Researcher: The target is a TlpA family protein disulfide reductase from Gammaproteobacteria, a thioredoxin-like protein. Its site poses a mixed problem: an exposed tryptophan and a proline beside the active-site cysteines, a valine and a leucine further along, and two arginines that bring positive charge. A binder has to cover the greasy parts and still answer the charge. The binder here is an 89-residue minibinder.

Target sequence: MKLLILIVFMAFWLTGCTQPGDELPGAGQWRVINYWAIWCAPCREEIPELNALDDRTELMVFAVNYDGQNGEALQAQAAEMGITFTLLEQDPGATLGVERPRVLPTTLLVNPQGAVTDTLVGPQTLESLLTVWRGRSER
Starting binder: SKEVEEFFKKLAEELVEKIKNGESPEEVAKKGFKELLEYAKSKGADPLDYHAMFPEALASYLKENPEEKEVVYKIPELFNNLALELINQ

The two are predicted to dock like this:
């Protein structure tokens, strides 16, 4: 009787305790979130700069598809755009407390604690992103 | 709302059909963007918020009409350029 009650308590805790984690990857690091779409010409122009940022720095760079593409379609569009940084399957905007961007491209800078420190509208360069990041991270 | 979703769907269909029928994509997009902004104003909404919602209607249209992607993708590209111009006023 008592042993069966204990087993039921253990099973109840295991089945009811966890919420699926959908936190933005890279907690504890600076992150760059880039909103893009296959139809966005200025997104295409800036993507090599974001690839370089991801390759050459400790910033984690993430791509968010504005049209909500996922799976194989997302992979195919990202490849066509030349994106080499990490693709997110879900828009992290709700978790970050930000609204859907009104225009593309839009790039967010996110601090190690998960707060958006900057929202950059329009195409960025490696140097413009480094300038904003260095200004935030040195303070 | 369903009313706004129906407006977006009808606008998407209209713009795609006009381009398919040989109208200039640039002129179709200018008129369509103006119609979108006027609709948003008639609802007391921020026009840029409605613009931000419209690409999802085009994506839904493309799901059902994948062979039309060249035509469909011209619309959100041109709309995004017009929205950037509006922001920079």
């Amino acid at each position: 009787m008592k042993l069966l009650i204990l087993i039921v308590f253990m099973a109840f805790w295991l089945t009811g305790c966890t919420q699926p984690g959908d936190e933005l990857p890279g907690a504890g690091q600076w992150r760059v979130i880039n909103y893009w779409a296959i139809w966005c010409a200025p997104c295409r122009e800036e993507i090599p700069e974001l690839n370089a940022l991801d390759d050459r720095t400790e910033l984690m760079v993430f791509a968010v598809n504005y049209d909500g593409q996922n799976g194989e379609a997302l992979q195919a569009q990202a490849a066509e755009m030349g994106i080499t940084f990490t693709l997110l399957e879900q828009d992290p905007g709700a978790t970050l407390g930000v609204e859907r961007p009104r225009v593309l491209p839009t790039t967010l800078l996110v601090n190690p604690q998960g707060a958006v420190t900057d929202t950059l509208v329009g195409p960025q360069t490696l140097e413009s992103l480094l300038t904003v990041w260095r200004g935030r991270s040195e303070r | 709302s369903k009313e706004v979703e129906e407006f977006f769907k009808k606008l998407a269909e209209e713009l795609v059909e006009k381009i398919k029928n040989g109208e200039s994509p640039e002129e179709v997009a200018k008129k369509g963007f103006k119609e979108l902004l006027e609709y948003a104003k008639s609802k007391g909404a921020d026009p840029l918020d409605y613009h931000a919602m419209f690409p999802e209607a085009l994506a839904s249209y493309l799901k059902e009409n994948p062979e039309e992607k060249e035509v469909v993708y011209k619309i959100p590209e041109l709309f995004n350029n017009l929205a950037l111009e509006l922001i920079n006023q």

How does the starting binder sit on that surface, and what do the verdicts rest on?

Modeller: Two of its helices do most of the work. On the third, Leu48 packs on the target's Arg102, Asp49 forms a salt bridge with it, and His51 hydrogen-bonds to its backbone. On the fourth, Tyr73, Pro76, Glu77 and Asn80 cover the target's Trp39, while Leu84 and Ile87 lie on its Val103. All of this is modelled: structures are computed, and each verdict reflects a predicted interface score, not a measured affinity.

Researcher: The first round shortens two acids, Glu56→Asp/Glu77→Asp, one on each of those helices. Pick the right word for the variant's predicted binding: stronger or weaker?

Modeller: Stronger, by prediction, so both mutations are carried forward. Glu56 has no steady contact, whereas Asp56 forms a salt bridge with the target's Arg100. Glu77 only packs on Trp39; Asp77 also reaches the target's Ala41 and hydrogen-bonds to its backbone. Ala52 loses a backbone hydrogen bond to Arg100. The shorter acids probably fit their polar partners better, though the round can't separate the two.

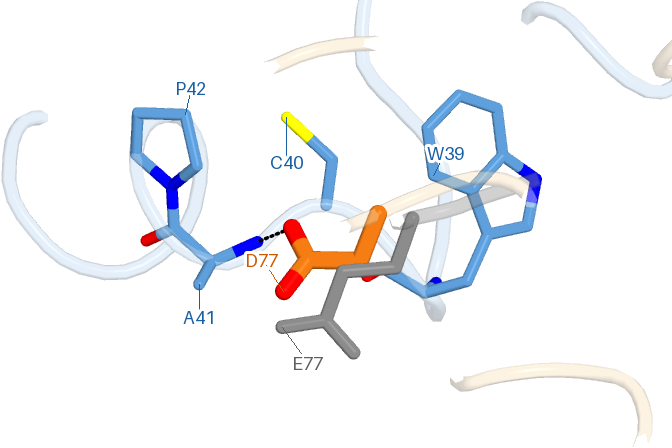
Close-up of Glu77→Asp, with the old side chain in gray, the new one in orange and the target's Trp39, Cys40, Ala41 and Pro42 in blue. In every panel, a dashed line is a polar contact in that particular model; the text follows the consensus of the predictions, so the two can differ.

Researcher: Next is Ala52→Tyr/Asn81→Asp/Leu84→Ala. Is predicted binding to the target preserved, improved or reduced?

Modeller: Reduced, according to the prediction, and the best design so far stays. Ala52 sits on the target's Arg102; Tyr52 moves to Tyr66 and Arg100. Asn81 is only marginally near the target's Pro42, and Asp81 has no steady contact. Leu84 packs on Val103, which Ala84 hardly reaches. The likeliest cost is the smaller greasy side chain at 84, but three mutations came together.

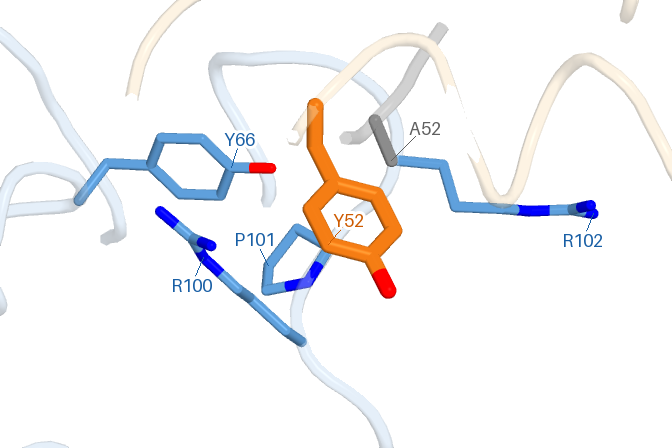
Close-up of Ala52→Tyr, with the target's Tyr66, Arg100, Pro101 and Arg102.

Researcher: Glu70→Asp is a single change near the start of the fourth helix. Does it strengthen the predicted binding?

Modeller: No, predicted binding stays about the same, and the mutation isn't kept. Neither Glu70 nor Asp70 has a steady contact with the target. The negative charge is also unchanged, so there is little reason to expect a shift.

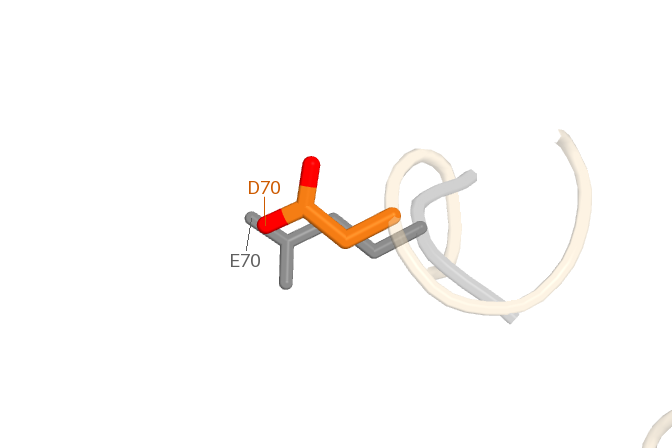
Close-up of Glu70→Asp, where no target residue is close enough to be drawn.

Researcher: Now two tyrosines at once, His51→Tyr/Pro76→Tyr. Is this variant predicted to bind worse than the best design so far?

Modeller: No, the two are predicted to be comparable, and the earlier design is kept. His51 gives up its hydrogen bond to the backbone of the target's Arg102, and Tyr51 packs on Val103 instead. Tyr76 stays on Trp39, as Pro76 did. New nonpolar contact may offset the lost hydrogen bond.

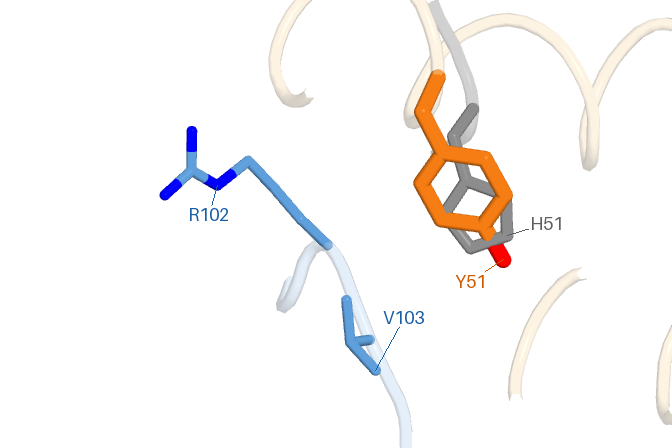
Close-up of His51→Tyr, with the target's Arg102 and Val103.

Researcher: Asn81→Ile puts a greasy side chain on the fourth helix, close to the target's Pro42. Is it a neutral change as far as predicted binding goes?

Modeller: No, it's predicted to be beneficial, and Ile81 is carried forward. Asn81 makes only marginal contact with Pro42, while Ile81 packs on it, and neighbouring Leu84 now does too. A nonpolar side chain plausibly suits a proline better than an amide does. As the only mutation in the round, it gets the credit.

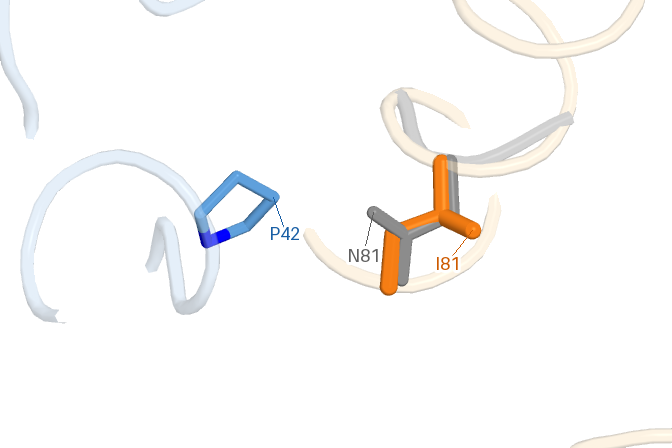
Close-up of Asn81→Ile, with the target's Pro42.

Researcher: The next round is Asp49→Leu/Asp77→Glu. If it were built, would it be expected to beat the best design so far?

Modeller: Probably not; it's predicted to fall short, and neither mutation is kept. Leu49 still packs on the target's Arg102 but has no charge for a salt bridge. Glu77 keeps Trp39 and loses both the packing on Ala41 and the hydrogen bond to its backbone. Ile81 also comes off Pro42. Lost polar pairing probably contributes, but the shares of the two mutations are unknown.

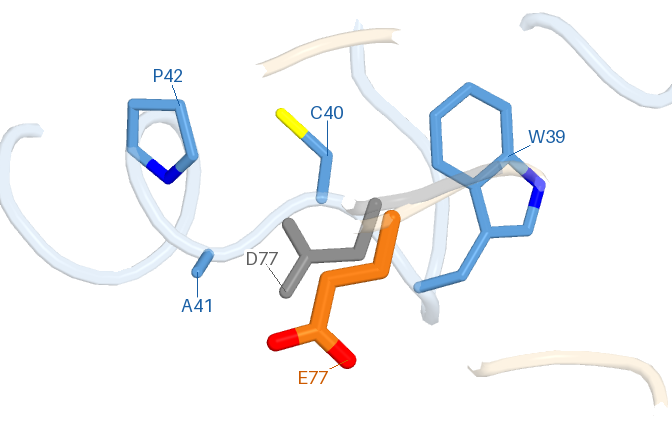
Close-up of Asp77→Glu, with the target's Trp39, Cys40, Ala41 and Pro42.

Researcher: Leu48→Tyr/His51→Ile/Asn80→Ala touches both helices. Pick the right word for its predicted binding: stronger or weaker?

Modeller: Weaker, and by a large predicted margin, so the best design so far stands. In that design, Leu48 packs on Arg102, His51 hydrogen-bonds to Arg102's backbone, and Asn80 covers Trp39 and Leu104 while hydrogen-bonding to Leu104's backbone. The model doesn't place the variant reliably, so its new contacts can't be read. Ile51 and Ala80 can't make those side-chain hydrogen bonds, which may be part of the problem.

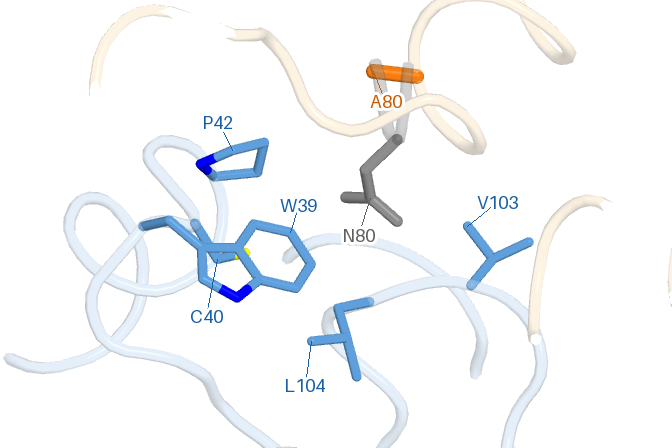
Close-up of Asn80→Ala, the variant laid onto the earlier design's pose, with the target's Trp39, Cys40, Pro42, Val103 and Leu104.

Researcher: Then Asp49→Asn/Ala52→Ile/Leu84→Phe, which removes a charge and enlarges two nonpolar side chains. Is predicted binding preserved, improved or reduced?

Modeller: Reduced, with a large predicted drop, and nothing is carried forward. Asn49 is left with slight contact to Arg102 in place of a salt bridge. Ile52 keeps Arg102 and adds Tyr66. Phe84 holds Val103 and gains the target's Val121, but leaves Pro42. Elsewhere, Asp56 loses its salt bridge, Asp77 its packing on Trp39 and Ile81 its hold on Pro42. The missing charge at 49 is a plausible factor, not an isolated one.

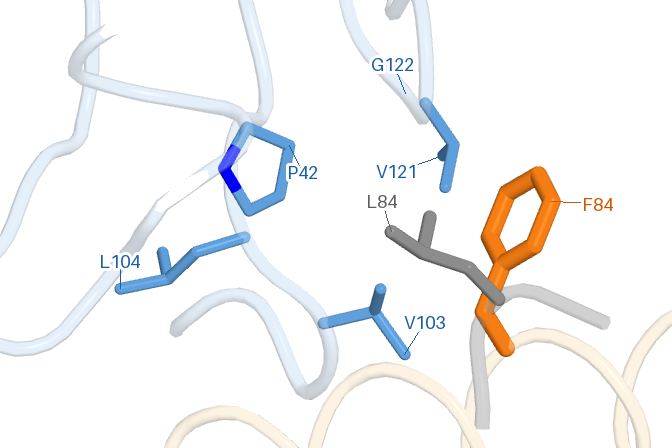
Close-up of Leu84→Phe, with the target's Pro42, Val103, Leu104, Val121 and Gly122.

Researcher: Leu48→Trp/Asp56→Ser changes two positions on the third helix. Does it strengthen the predicted binding?

Modeller: No, predicted binding gets much weaker, and the best design so far is unchanged. Trp48 has no steady contact, where Leu48 packs on Arg102. Ser56 swaps the salt bridge with Arg100 for a marginal approach to the target's Asp67. Ala52, Ile81 and Ala83 lose their packing as well. Serine carries no charge to pair with Arg100, though the bulky Trp48 could matter just as much.

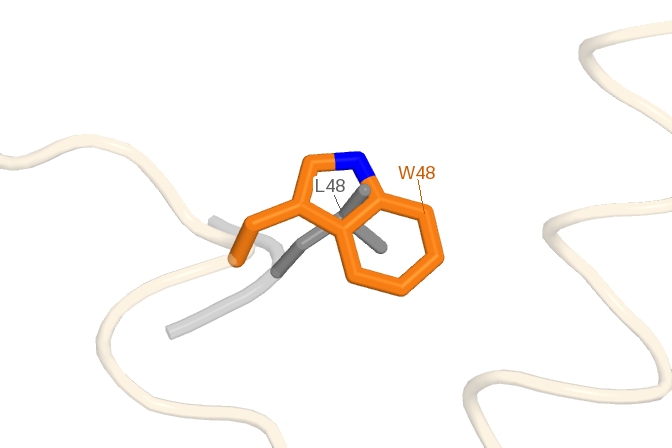
Close-up of Leu48→Trp, the old binder laid onto the new pose, where no target residue is close enough to be drawn.

Researcher: Asp77→Phe stands alone and offers an aromatic ring near the target's Trp39. Is it predicted to be worse than the best design so far?

Modeller: Yes, far worse, and Asp77 stays. Phe77 packs on Ala41 only, so the contact with Trp39 and the hydrogen bond to Ala41's backbone both go. Ile81 and Leu84 leave Pro42, Ala83 leaves Val103, and Asp49 ends up near the target's Glu99, a like charge. A phenylalanine side chain can't replace the lost hydrogen bond, and its bulk may disturb the neighbours.

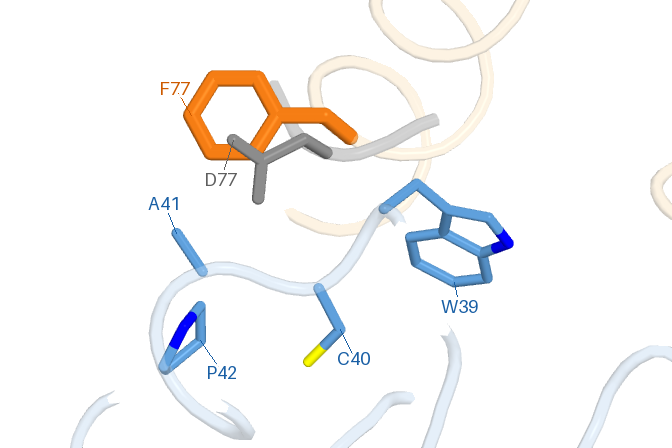
Close-up of Asp77→Phe, with the target's Trp39, Cys40, Ala41 and Pro42.

Researcher: Ala52→Glu/Asn80→Asp/Leu84→Ala adds two acids and trims a leucine. Is it a neutral change as far as predicted binding goes?

Modeller: No, it's predicted to be strongly detrimental, and all three are dropped. The variant has no reliable modelled placement, so what Glu52, Asp80 and Ala84 touch is unknown. What is at stake is clear: Ala52 on Arg102, Asn80 on Trp39 and Leu104, and Leu84 on Pro42 and Val103. Ala84 has less nonpolar surface to offer, which may explain some of the loss.

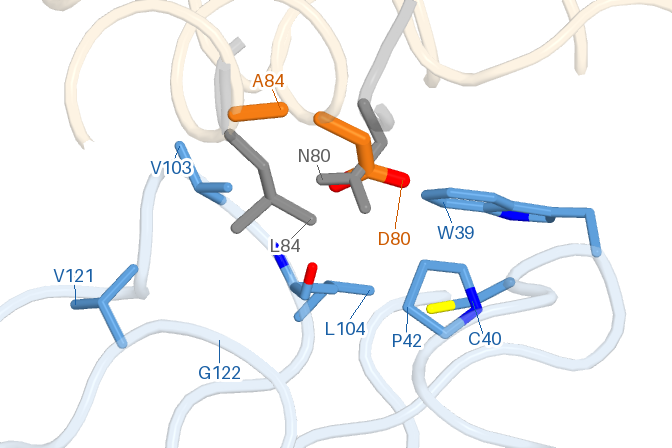
Close-up of Asn80→Asp and Leu84→Ala, the variant laid onto the earlier design's pose, with the target's Trp39, Cys40, Pro42, Val103, Leu104, Val121 and Gly122.

Researcher: Asp56→Val/Asp77→Asn removes both of the shortened acids. If built, would it be expected to beat the best design so far?

Modeller: Probably not; it's predicted to fall far short, and both acids stay. Again there is no dependable placement to read contacts from. Asp56 pairs with Arg100, and Val56 has no charge to do so. Asn77 can still hydrogen-bond, so position 56 is the likelier trouble, but this round can't prove it.

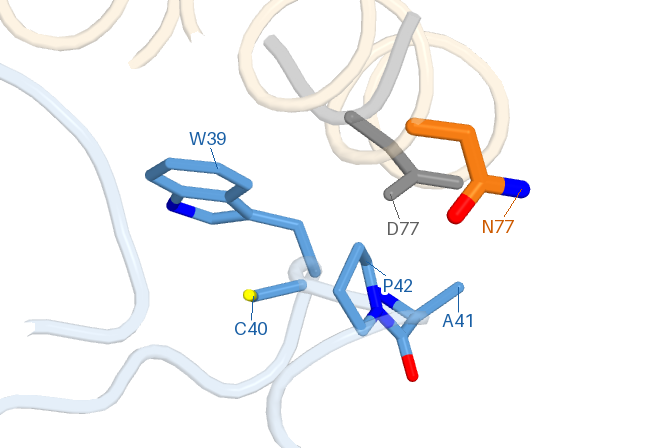
Close-up of Asp77→Asn, the variant laid onto the earlier design's pose, with the target's Trp39, Cys40, Ala41 and Pro42.

Researcher: Asp49→Tyr/Tyr73→Phe comes next. Pick the right word for its predicted binding: stronger or weaker?

Modeller: Weaker, by a wide predicted margin, so neither is kept. Tyr49 has no steady contact in place of the salt bridge with Arg102. Phe73 has none either, where Tyr73 packs on the target's Ile38 and Trp39. Leu48, Ala83 and Ile87 lose their packing too. Losing the acid beside Arg102 is a reasonable suspect; the effect of Phe73 alone remains unknown.

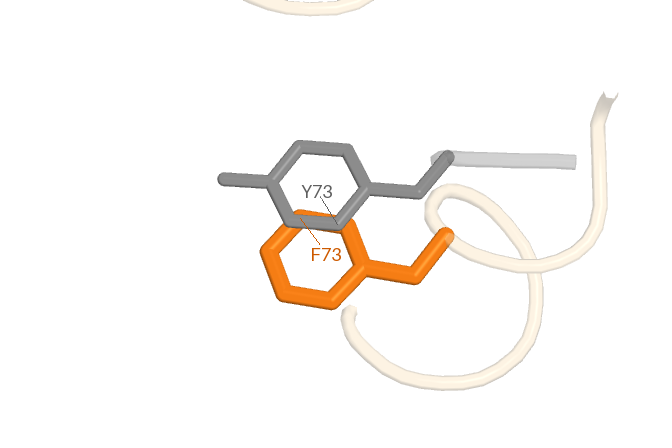
Close-up of Tyr73→Phe, the old binder laid onto the new pose, where no target residue is close enough to be drawn.

Researcher: Asp56→Ile tests that position by itself. Is predicted binding preserved, improved or reduced?

Modeller: Reduced, and the predicted loss is large, so Asp56 stays. Ile56 has no steady contact, and the salt bridge with Arg100 is gone. Ala52, Ile81 and Ala83 also lose their packing. An uncharged, greasy side chain is probably a poor partner for an arginine, and here no other mutation shares the blame.

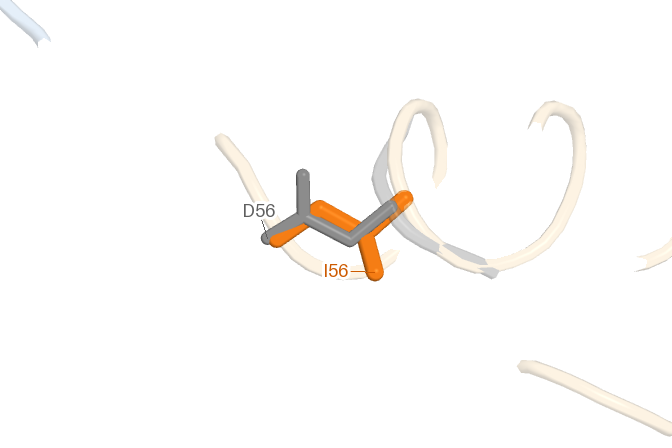
Close-up of Asp56→Ile, the old binder laid onto the new pose, where no target residue is close enough to be drawn.

Researcher: Pro55→Gln/Pro76→Arg/Asp77→Asn replaces two prolines and brings back Asn77. Does it strengthen the predicted binding?

Modeller: Yes, it's predicted to strengthen binding, and all three are carried forward. Gln55 gains only marginal contact with Trp39. Arg76 stays on Trp39 and adds a salt bridge with the target's Asp67. Asn77 keeps Trp39 and the hydrogen bond to Ala41's backbone, losing only the packing on Ala41. The new charge pair is an attractive explanation, but the credit is shared.

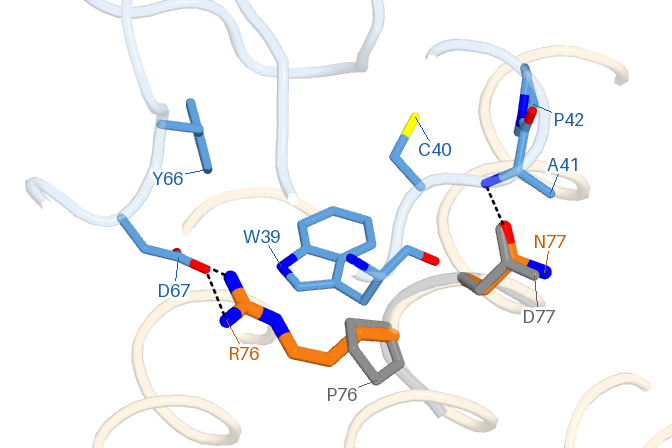
Close-up of Asp77→Asn and Pro76→Arg, with the target's Trp39, Cys40, Ala41, Pro42, Tyr66 and Asp67.

Researcher: Asp56→Glu/Arg76→Met alters both charged partners. Is it predicted to be worse than the best design so far?

Modeller: No, they're predicted to be comparable, and the best design so far is kept. Glu56 only just reaches Arg100. Met76 still packs on Trp39 but can't pair with Asp67. Perhaps the retained negative charge at 56 and nonpolar contact at 76 are enough, though opposing effects could also cancel.

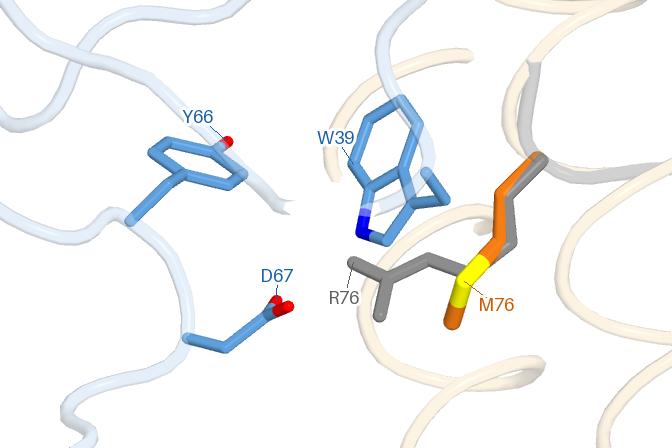
Close-up of Arg76→Met, with the target's Trp39, Tyr66 and Asp67.

Researcher: So which design finishes as the overall best?

Modeller: The one from the Pro55→Gln/Pro76→Arg/Asp77→Asn round, which also carries Asp56 and Ile81. It's predicted to bind far better than the starting binder.

Final binder: SKEVEEFFKKLAEELVEKIKNGESPEEVAKKGFKELLEYAKSKGADPLDYHAMFQDALASYLKENPEEKEVVYKIRNLFNILALELINQ

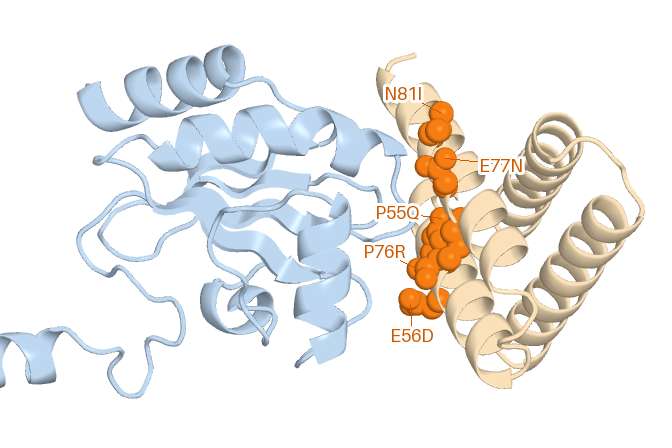
The whole final complex, with the target in pale blue, the binder in pale orange and the side chains that differ from the start as orange spheres.

Researcher: What does this target want from a binder, then?

Modeller: The predictions favor an acid at 56, facing Arg100: Ile alone is predicted to be very costly, while Glu appears tolerable. They also favor Asp49 against Arg102, though its replacements always came with other mutations. Position 77 wants a short polar side chain that reaches Ala41's backbone; Asp and Asn both appear in improved designs, and Phe alone does badly.

For the greasy part, Ile81 on Pro42 has the clearest support. Keeping Leu84 on Pro42 and Val103, Leu48 on Arg102, Tyr73 on Ile38 and Trp39, and Asn80 at Leu104 is sensible, but those positions were only changed in combinations. The same doubt covers Ala52, where every larger side chain came in a losing group. Position 76 is more forgiving: Pro, Tyr, Arg and Met all pack on Trp39, and Arg can add a pairing with Asp67. His51 may be replaceable by Tyr, while Glu70 looks unimportant.

What to avoid is uncharged side chains opposite Arg100, bulky aromatics at 77, and trading away several settled contacts at once.